The target is an EthD family reductase from the Rhizobium/Agrobacterium group.

Target sequence, possibly a single domain of the protein: MRLAPGKYFLAAGAIWLAMTGAAFAEVTLNVSYSGNSSSHFDRDYYVRMHLPLVQKSWGSYGFEACSAFFPSDDKVGVVAVAVCKFKDKQSLDNAFNSSATAAVLDDVKNFTDLMPNRTISTPF

Starting nanobody, numbered straight along the chain: QVQLVESGGGLVQAGGSLRLSCAASGSISSMFLVGWYRQAPGKQREVVATSLDGGRTSYADSVKGRFTISRDNDKNTVDLQMNNLKPEDTADYYCRALVLRDGGRASDYWGQGTQVTVSS

Co-folded model of the target and the binder:
Amino acid sequence: MRLAPGKYFLAAGAIWLAMTGAAFAEVTLNVSYSGNSSSHFDRDYYVRMHLPLVQKSWGSYGFEACSAFFPSDDKVGVVAVAVCKFKDKQSLDNAFNSSATAAVLDDVKNFTDLMPNRTISTPF
Amino acid sequence: QVQLVESGGGLVQAGGSLRLSCAASGSISSMFLVGWYRQAPGKQREVVATSLDGGRTSYADSVKGRFTISRDNDKNTVDLQMNNLKPEDTADYYCRALVLRDGGRASDYWGQGTQVTVSS
């Protein structure tokens, strides 16, 4: 019994599906600083010095980028937010576990006396 | 002025269990990251398990399901429960703490290590 060559269409479809199944789940590190309009927070240092330090420190660990946001309404109780993206959960863990993390955390004293709050989430 | 002291290492048969303990003393506001690392003879130091403030834990693939990290913030201790030990778990085990101190400083501390030997 000889099988007909009509199976070629199924093989092409299987190849396409295999290529789309290898997505890694990107994660975000959300850093917020609670405070008000009287709080000391050096926005220029944060954007021009601190975020580049973060890139230098974690760039080899699947860190992608941080963006800073400064709420325009001081009633919200937050003076700054950074949204930092990592390739995946393991990349974030590797970055945090690295020897470079101490320098990132120590730099906070150079732009604020507020304590950061950190959460980890998956983008919608 | 933070010191980390490990204890609980020793010789154990394959399939056995050990509990490592690390006590942190000194001027500590909080510990951002605590963890256990290991270095086998002739190899680089590798992460075993870590715990962030806020409760997130992470484990090396080789120890998942066998090892459990726990922390006690009242006593400033971090423990590693190691079950179903294998000869490849033989190493010097080091405690690490990334500590936030008064004045907003952050510093990285390591213990002196405790030896774990798993005999076949």
């Amino acid at each position: 019994m000889r099988l007909a060559p009509g199976k070629y269409f199924l093989a092409a479809g299987a190849i396409w599906l295999a290529m789309t199944g290898a997505a890694f789940a990107e994660v975000t590190l959300n850093v917020s600083y609670s405070g008000n309009s009287s709080s000391h927070f050096d926005r220029d240092y944060y954007v021009r010095m601190h975020l580049p330090l973060v890139q230098k420190s974690w760039g080899s660990y699947g860190f992608e980028a941080c963006s800073a946001f400064f709420p325009s309404d001081d009633k919200v109780g937050v003076v700054a937010v950074a949204v930092c993206k990592f390739k995946d959960k393991q990349s974030l863990d590797n970055a945090f576990n690295s020897s470079a993390t101490a320098a990132v955390l120590d730099d906070v004293k150079n732009f604020t006396d507020l304590m950061p709050n950190r959460t980890i989430s998956t983008p919608f | 002025q933070v010191q980390l002291v490990e204890s609980g290492g020793g010789l154990v048969q394959a399939g056995g269990s050990l509990r490592l303990s690390c006590a942190a003393s000194g001027s500590i506001s909080s510990m951002f990251l605590v963890g256990w690392y290991r270095q086998a003879p002739g190899k680089q130091r590798e992460v075993v398990a870590t715990s962030l403030d806020g409760g997130r834990t992470s484990y090396a693939d080789s120890v998942k399901g066998r090892f459990t990290i726990s922390r006690d913030n009242d006593k400033n201790t971090v423990d590693l429960q190691m079950n179903n030990l294998k000869p490849e778990d033989t190493a010097d085990y080091y405690c690490r703490a990334l500590v936030l101190r008064d004045g907003g400083r952050a510093s990285d501390y390591w213990g002196q290590g405790t030896q774990v030997t798993v005999s076949s």

All structures and rankings here are computed rather than measured, with each binding verdict drawn from an assessment of the predicted interface.

The first candidate is Gly55→Asp in the binder's CDR2, where the glycine has no consistent contact with the target. It ranks worse than the parent sequence, so the glycine stays. The model cannot place the variant on the target with confidence, and no lost contact explains why. Glycine allows backbone angles that other residues find costly, so the loop may need it for its shape.

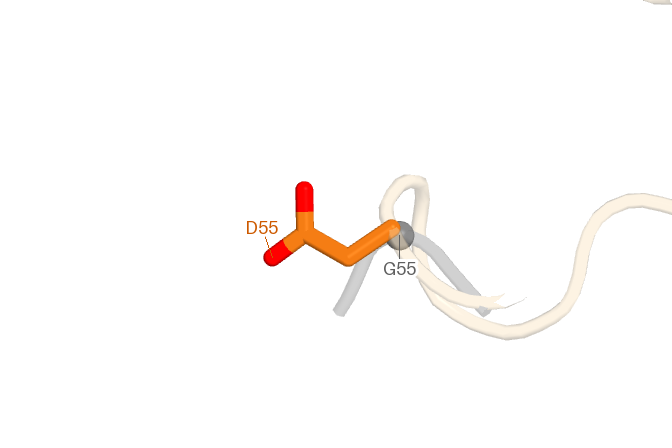
Gly55→Asp with no target residue near enough to draw; close-ups show the old side chain in gray, the new one in orange and target residues in blue. The close-ups each come from a single predicted structure, whose polar contacts are dashed; some don't hold up in repeat predictions, and the text doesn't count them.

Asp108→Ser changes a CDR3 residue that only grazes the target's Ala102. This candidate also ranks worse and is dropped, with no reliable binding pose predicted. So light a contact hardly accounts for the result, though the mutation does remove a negative charge.

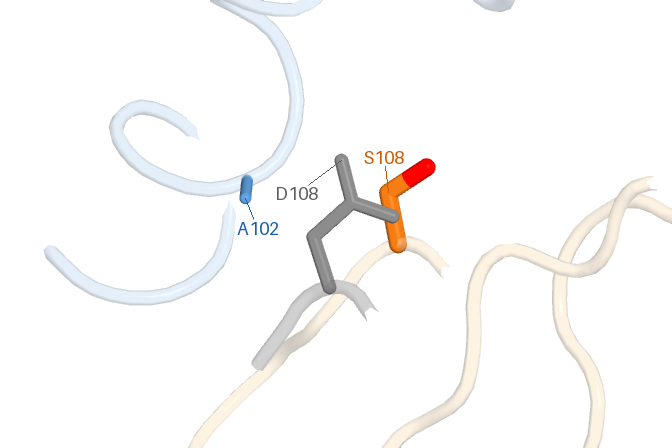
Asp108→Ser beside the target's Ala102.

Elsewhere in CDR3, Gly103→Ala adds a methyl group to a residue that just brushes the target's Lys109. The candidate ranks better and becomes the parent sequence. The alanine rests against Met115 in a target loop, so the likely benefit is a small hydrophobic contact that glycine cannot offer. Alanine may also make CDR3 a little less floppy.

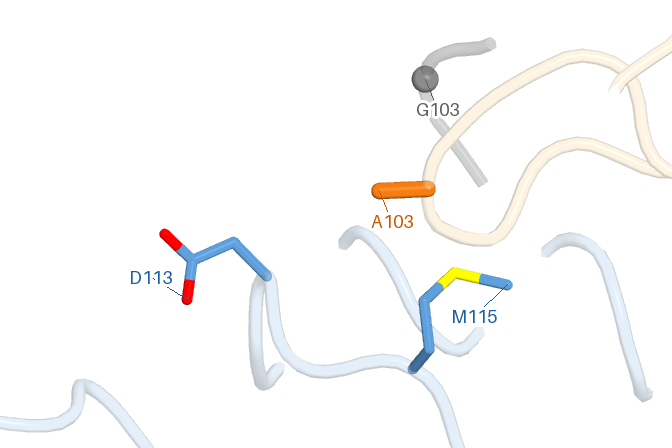
Gly103→Ala with the target's Asp113 and Met115.

Next is Arg56→Tyr in CDR2. The arginine forms a salt bridge with the target's Asp93 and lies against its Lys89, which puts two positive charges close together. With tyrosine the ranking is far worse, and the arginine is kept. No dependable pose emerges. Tyrosine removes the like-charge pairing but also the salt bridge, and the attraction to Asp93 is probably worth more than the repulsion costs.

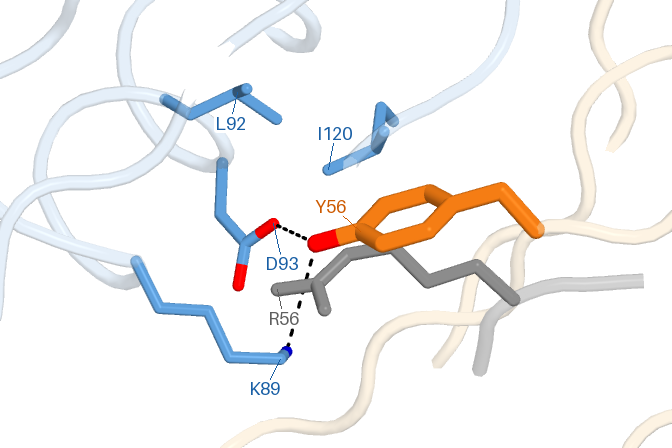
Arg56→Tyr among the target's Lys89, Leu92, Asp93 and Ile120.

Arg96→Lys keeps the positive charge at a CDR3 position that hydrogen bonds to the backbone of the target's Asn97 and Ser98. It ranks far worse and is discarded, and the model is unsure how the two proteins would meet. Charge alone seems insufficient here. Arginine's flat guanidinium group can donate hydrogen bonds to neighboring backbone carbonyls at once, an arrangement that lysine's shorter side chain and single amino group would struggle to copy.

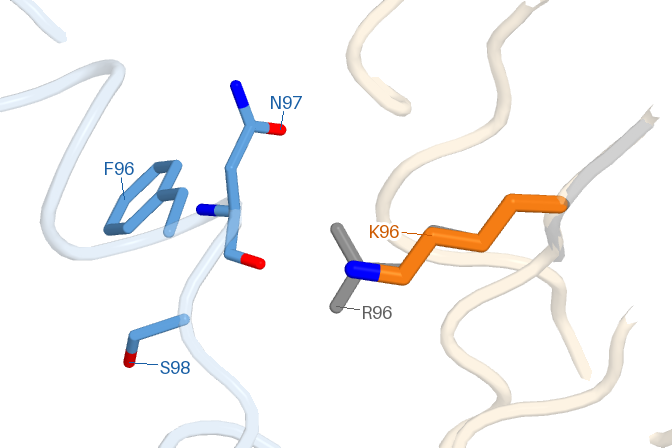
Arg96→Lys near the target's Phe96, Asn97 and Ser98.

Asp108→Asn swaps an acid for an amide of nearly the same shape. In the current parent sequence, this aspartate lightly touches the target's Ser99 and Ala102. The result is a far worse ranking with no trustworthy pose, so the mutation is dropped. Since the shape hardly changes, the lost charge is the natural suspect, as it is with serine.

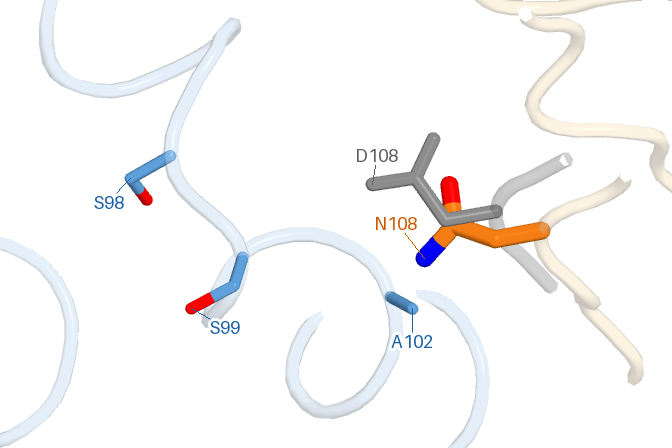
Asp108→Asn with the target's Ser98, Ser99 and Ala102.

Asp108→Phe puts a large hydrophobic ring at the same spot, next to the target's Ser99 and Ala102. This candidate ranks far worse, again without a credible pose, and the aspartate remains. Small, similar-sized and bulky replacements have all lost ground, and all are uncharged. The carboxylate may help organize the binder's own CDR3, but that is a guess, since the target contacts do not show its role.

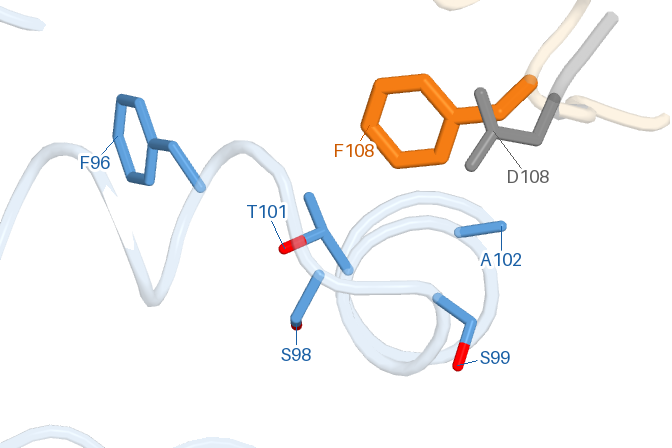
Asp108→Phe near the target's Phe96, Ser98, Ser99, Thr101 and Ala102.

In CDR1, Phe32→Tyr adds a hydroxyl to a ring that nestles against the target's Phe96, Leu105 and Arg118. The candidate comes out far worse and is set aside. Its position on the target is too uncertain to read contacts from. The ring's surroundings are largely nonpolar, so the hydroxyl probably either lacks room or is buried without a good hydrogen-bond partner.

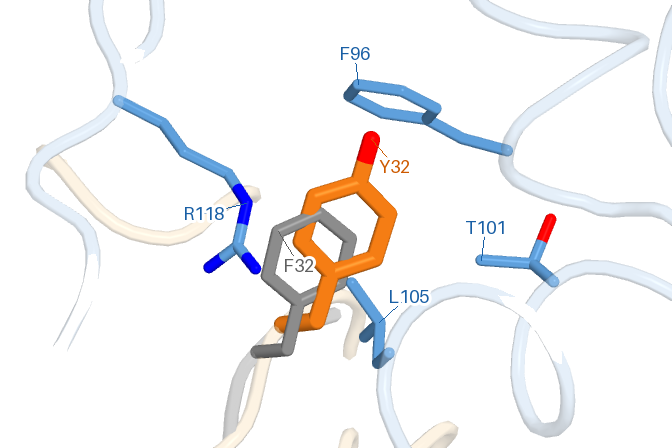
Phe32→Tyr among the target's Phe96, Thr101, Leu105 and Arg118.

The neighboring mutation, Leu33→Phe, enlarges a CDR1 side chain that sits against the target's Phe96. It ranks far worse, so the leucine is retained. The prediction settles on no convincing complex. A rigid ring may simply be too big for this space, crowding either the target or the binder's own loops.

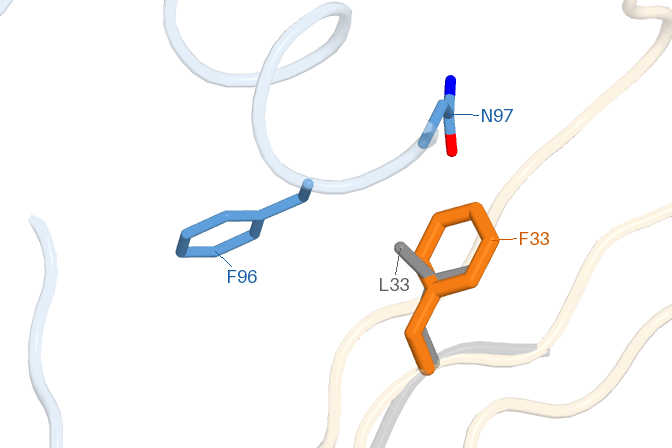
Leu33→Phe next to the target's Phe96 and Asn97.

Leu52→Phe makes the same swap in CDR2, at another leucine that leans on the target's Phe96. This one ranks far better and becomes the parent sequence. The new ring lies against both Asp93 and Phe96 of the target, and the gain plausibly comes from covering more of that helix face with an aromatic surface. Other contacts adjust too. The binder's framework Val47 now meets the target's Asn97 and its Ala103 reaches the target's Leu114, while its Leu33 eases away from Phe96.

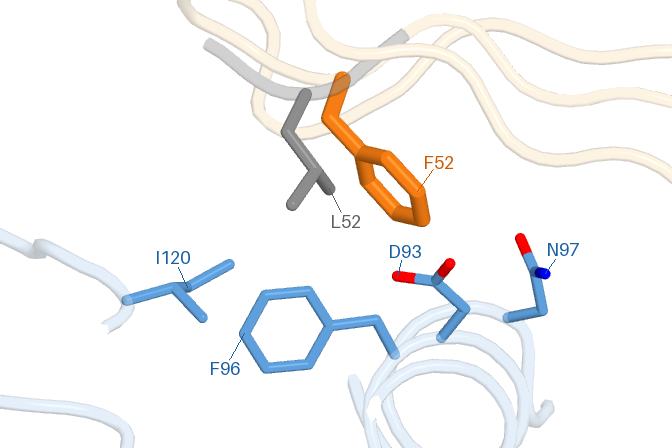
Leu52→Phe with the target's Asp93, Phe96, Asn97 and Ile120.

Ser58→Lys places a long, positive side chain where a CDR2 serine touches the target's Asp93 and hydrogen bonds to it. The ranking is far worse, and the serine stays. The lysine finds no lasting target contact, the binder shifts its pose, and the recently gained contacts of its Val47 and Ala103 disappear. Although lysine complements aspartate in charge, it is probably too long for a spot where a short hydroxyl already reaches.

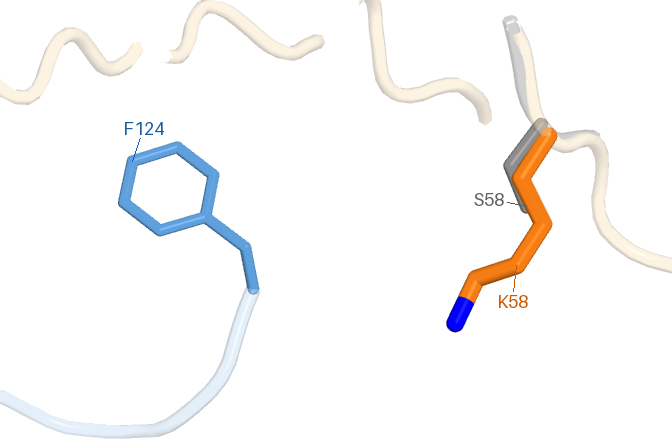
Ser58→Lys, with the target's Phe124 drawn.

Thr50→Ser removes a methyl group from a CDR2 residue that both hydrogen bonds to the target's Asn97 and rests against it. The candidate ranks about the same, and the parent sequence keeps its threonine. Serine preserves the hydrogen bond but gives up the packing, while the binder's Phe52 picks up a contact with Asn97. The methyl appears dispensable, perhaps because the ring makes up for it.

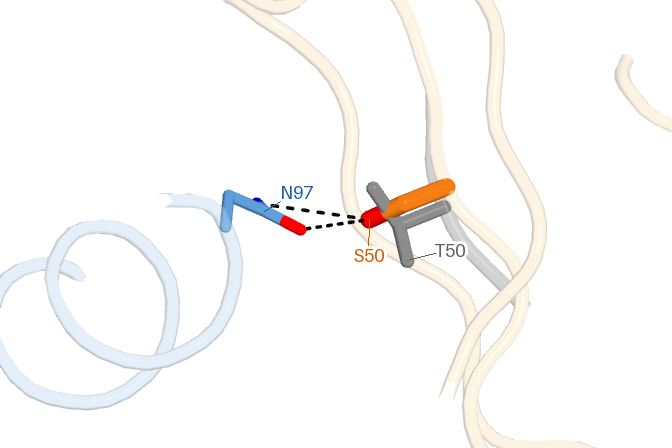
Thr50→Ser beside the target's Asn97.

Leu33→Phe comes up again, now with Phe52 in the binder and with the leucine only skimming the target's Phe96 and Asn97. It ranks far worse here too and is dropped, with no reliable pose. The same result in both backgrounds suggests that the ring fits this position poorly. A residue with little target contact does not necessarily have spare room around it.

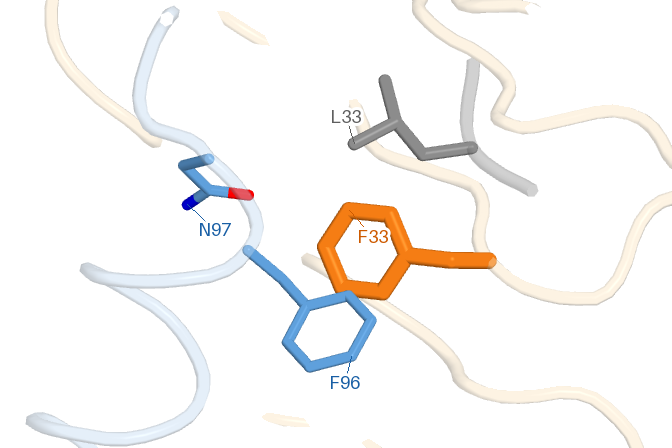
Leu33→Phe in the Phe52 background, with the target's Phe96 and Asn97.

Leu98→Ile moves the branch point of a CDR3 side chain that lies against Thr101, Ala102 and Leu105 on a target helix. The candidate ranks better and takes over as the parent sequence. Isoleucine keeps the contacts with Thr101 and Ala102 but loses the one with Leu105, so the contacts alone do not explain the gain. Its shape may fit more comfortably, or its branching near the backbone may steady the base of CDR3.

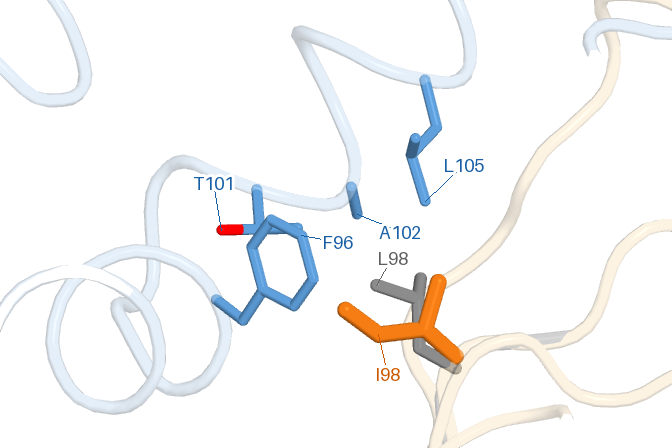
Leu98→Ile with the target's Phe96, Thr101, Ala102 and Leu105.

Phe52→Ser replaces the CDR2 ring that covers the target's Asp93 and Phe96 with a small polar group. It ranks worse, so the phenylalanine is kept. Serine makes only glancing contact with Phe96, and the binder's Leu33 moves back against that residue. The binder's Thr50 loses its hydrogen bond and packing with the target's Asn97, while framework Tyr37 trades a bond to Asn97's backbone for a different hydrogen bond and packing with the same residue. Together with the earlier gain over leucine, this suggests that the ring supplies useful surface and helps hold its neighbors in place.

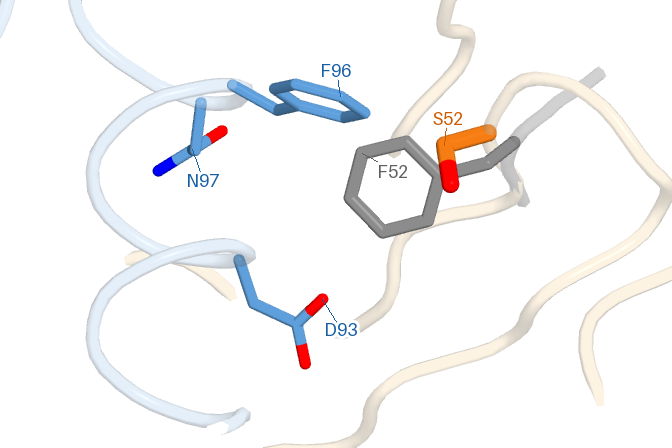
Phe52→Ser with the target's Asp93, Phe96 and Asn97.

Asp102→Asn neutralizes a CDR3 residue that has only a faint contact with the target's Met115. The ranking is essentially unchanged, and the mutation is not carried forward. Asparagine touches Met115 just as lightly, and a backbone hydrogen bond between the binder's Gly104 and the target's Lys109 disappears at no evident cost. This charge seems to matter much less than the one on the binder's Asp108.

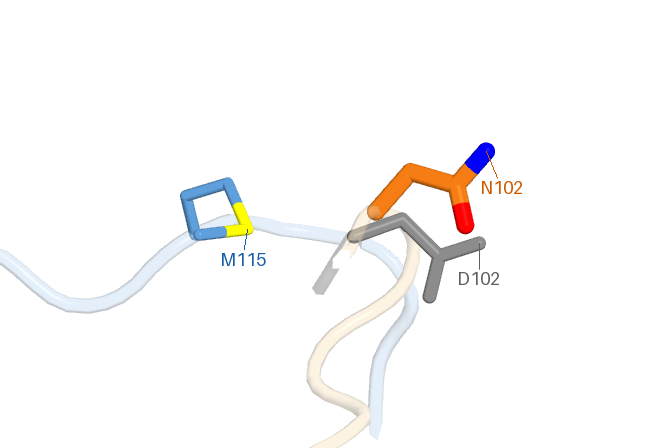
Asp102→Asn beside the target's Met115.

The best design overall carries Leu52→Phe, Leu98→Ile and Gly103→Ala. It ranks far better than the starting nanobody, and its interface is predicted with confidence.

Final sequence: QVQLVESGGGLVQAGGSLRLSCAASGSISSMFLVGWYRQAPGKQREVVATSFDGGRTSYADSVKGRFTISRDNDKNTVDLQMNNLKPEDTADYYCRAIVLRDAGRASDYWGQGTQVTVSS

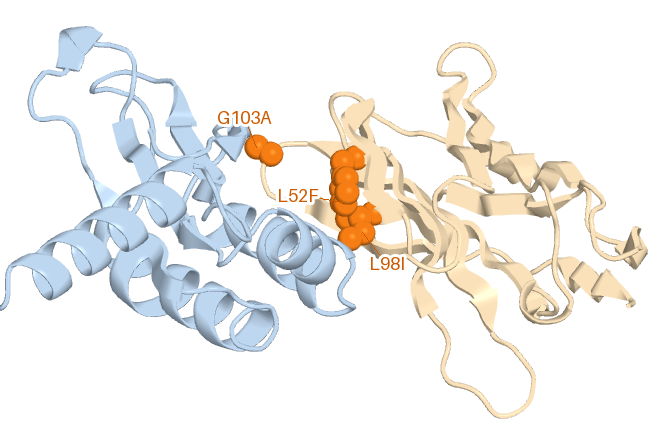
The final complex, with the target in pale blue, the binder in pale orange and the side chains that differ from the start as orange spheres.

Against this target, the predictions favor a binder that covers the helical surface around Phe96 and Leu105 with well-fitted nonpolar side chains. In the binder, that means phenylalanine at positions 32 and 52, leucine at 33 and isoleucine at 98. The binder's Leu100 and Ala106 also contact the target's Leu105, though neither is varied here. Alanine at binder position 103 extends the interface to the target's loop from Asp113 to Met115.

The favored polar contacts depend on reach and geometry. The target's Asp93 takes a salt bridge from the binder's Arg56 and a hydrogen bond from its Ser58. The target's Asn97 pairs with a small hydroxyl at binder position 50, either threonine or serine, and the backbone of Asn97 and Ser98 is best served by arginine at binder position 96.

The binder changes that the predictions disfavor are tyrosine at 32 or 56, phenylalanine at 33, serine at 52 and lysine at 58 or 96. They also favor keeping the binder's Gly55 and Asp108, even though the glycine has no regular target contact and the aspartate has little.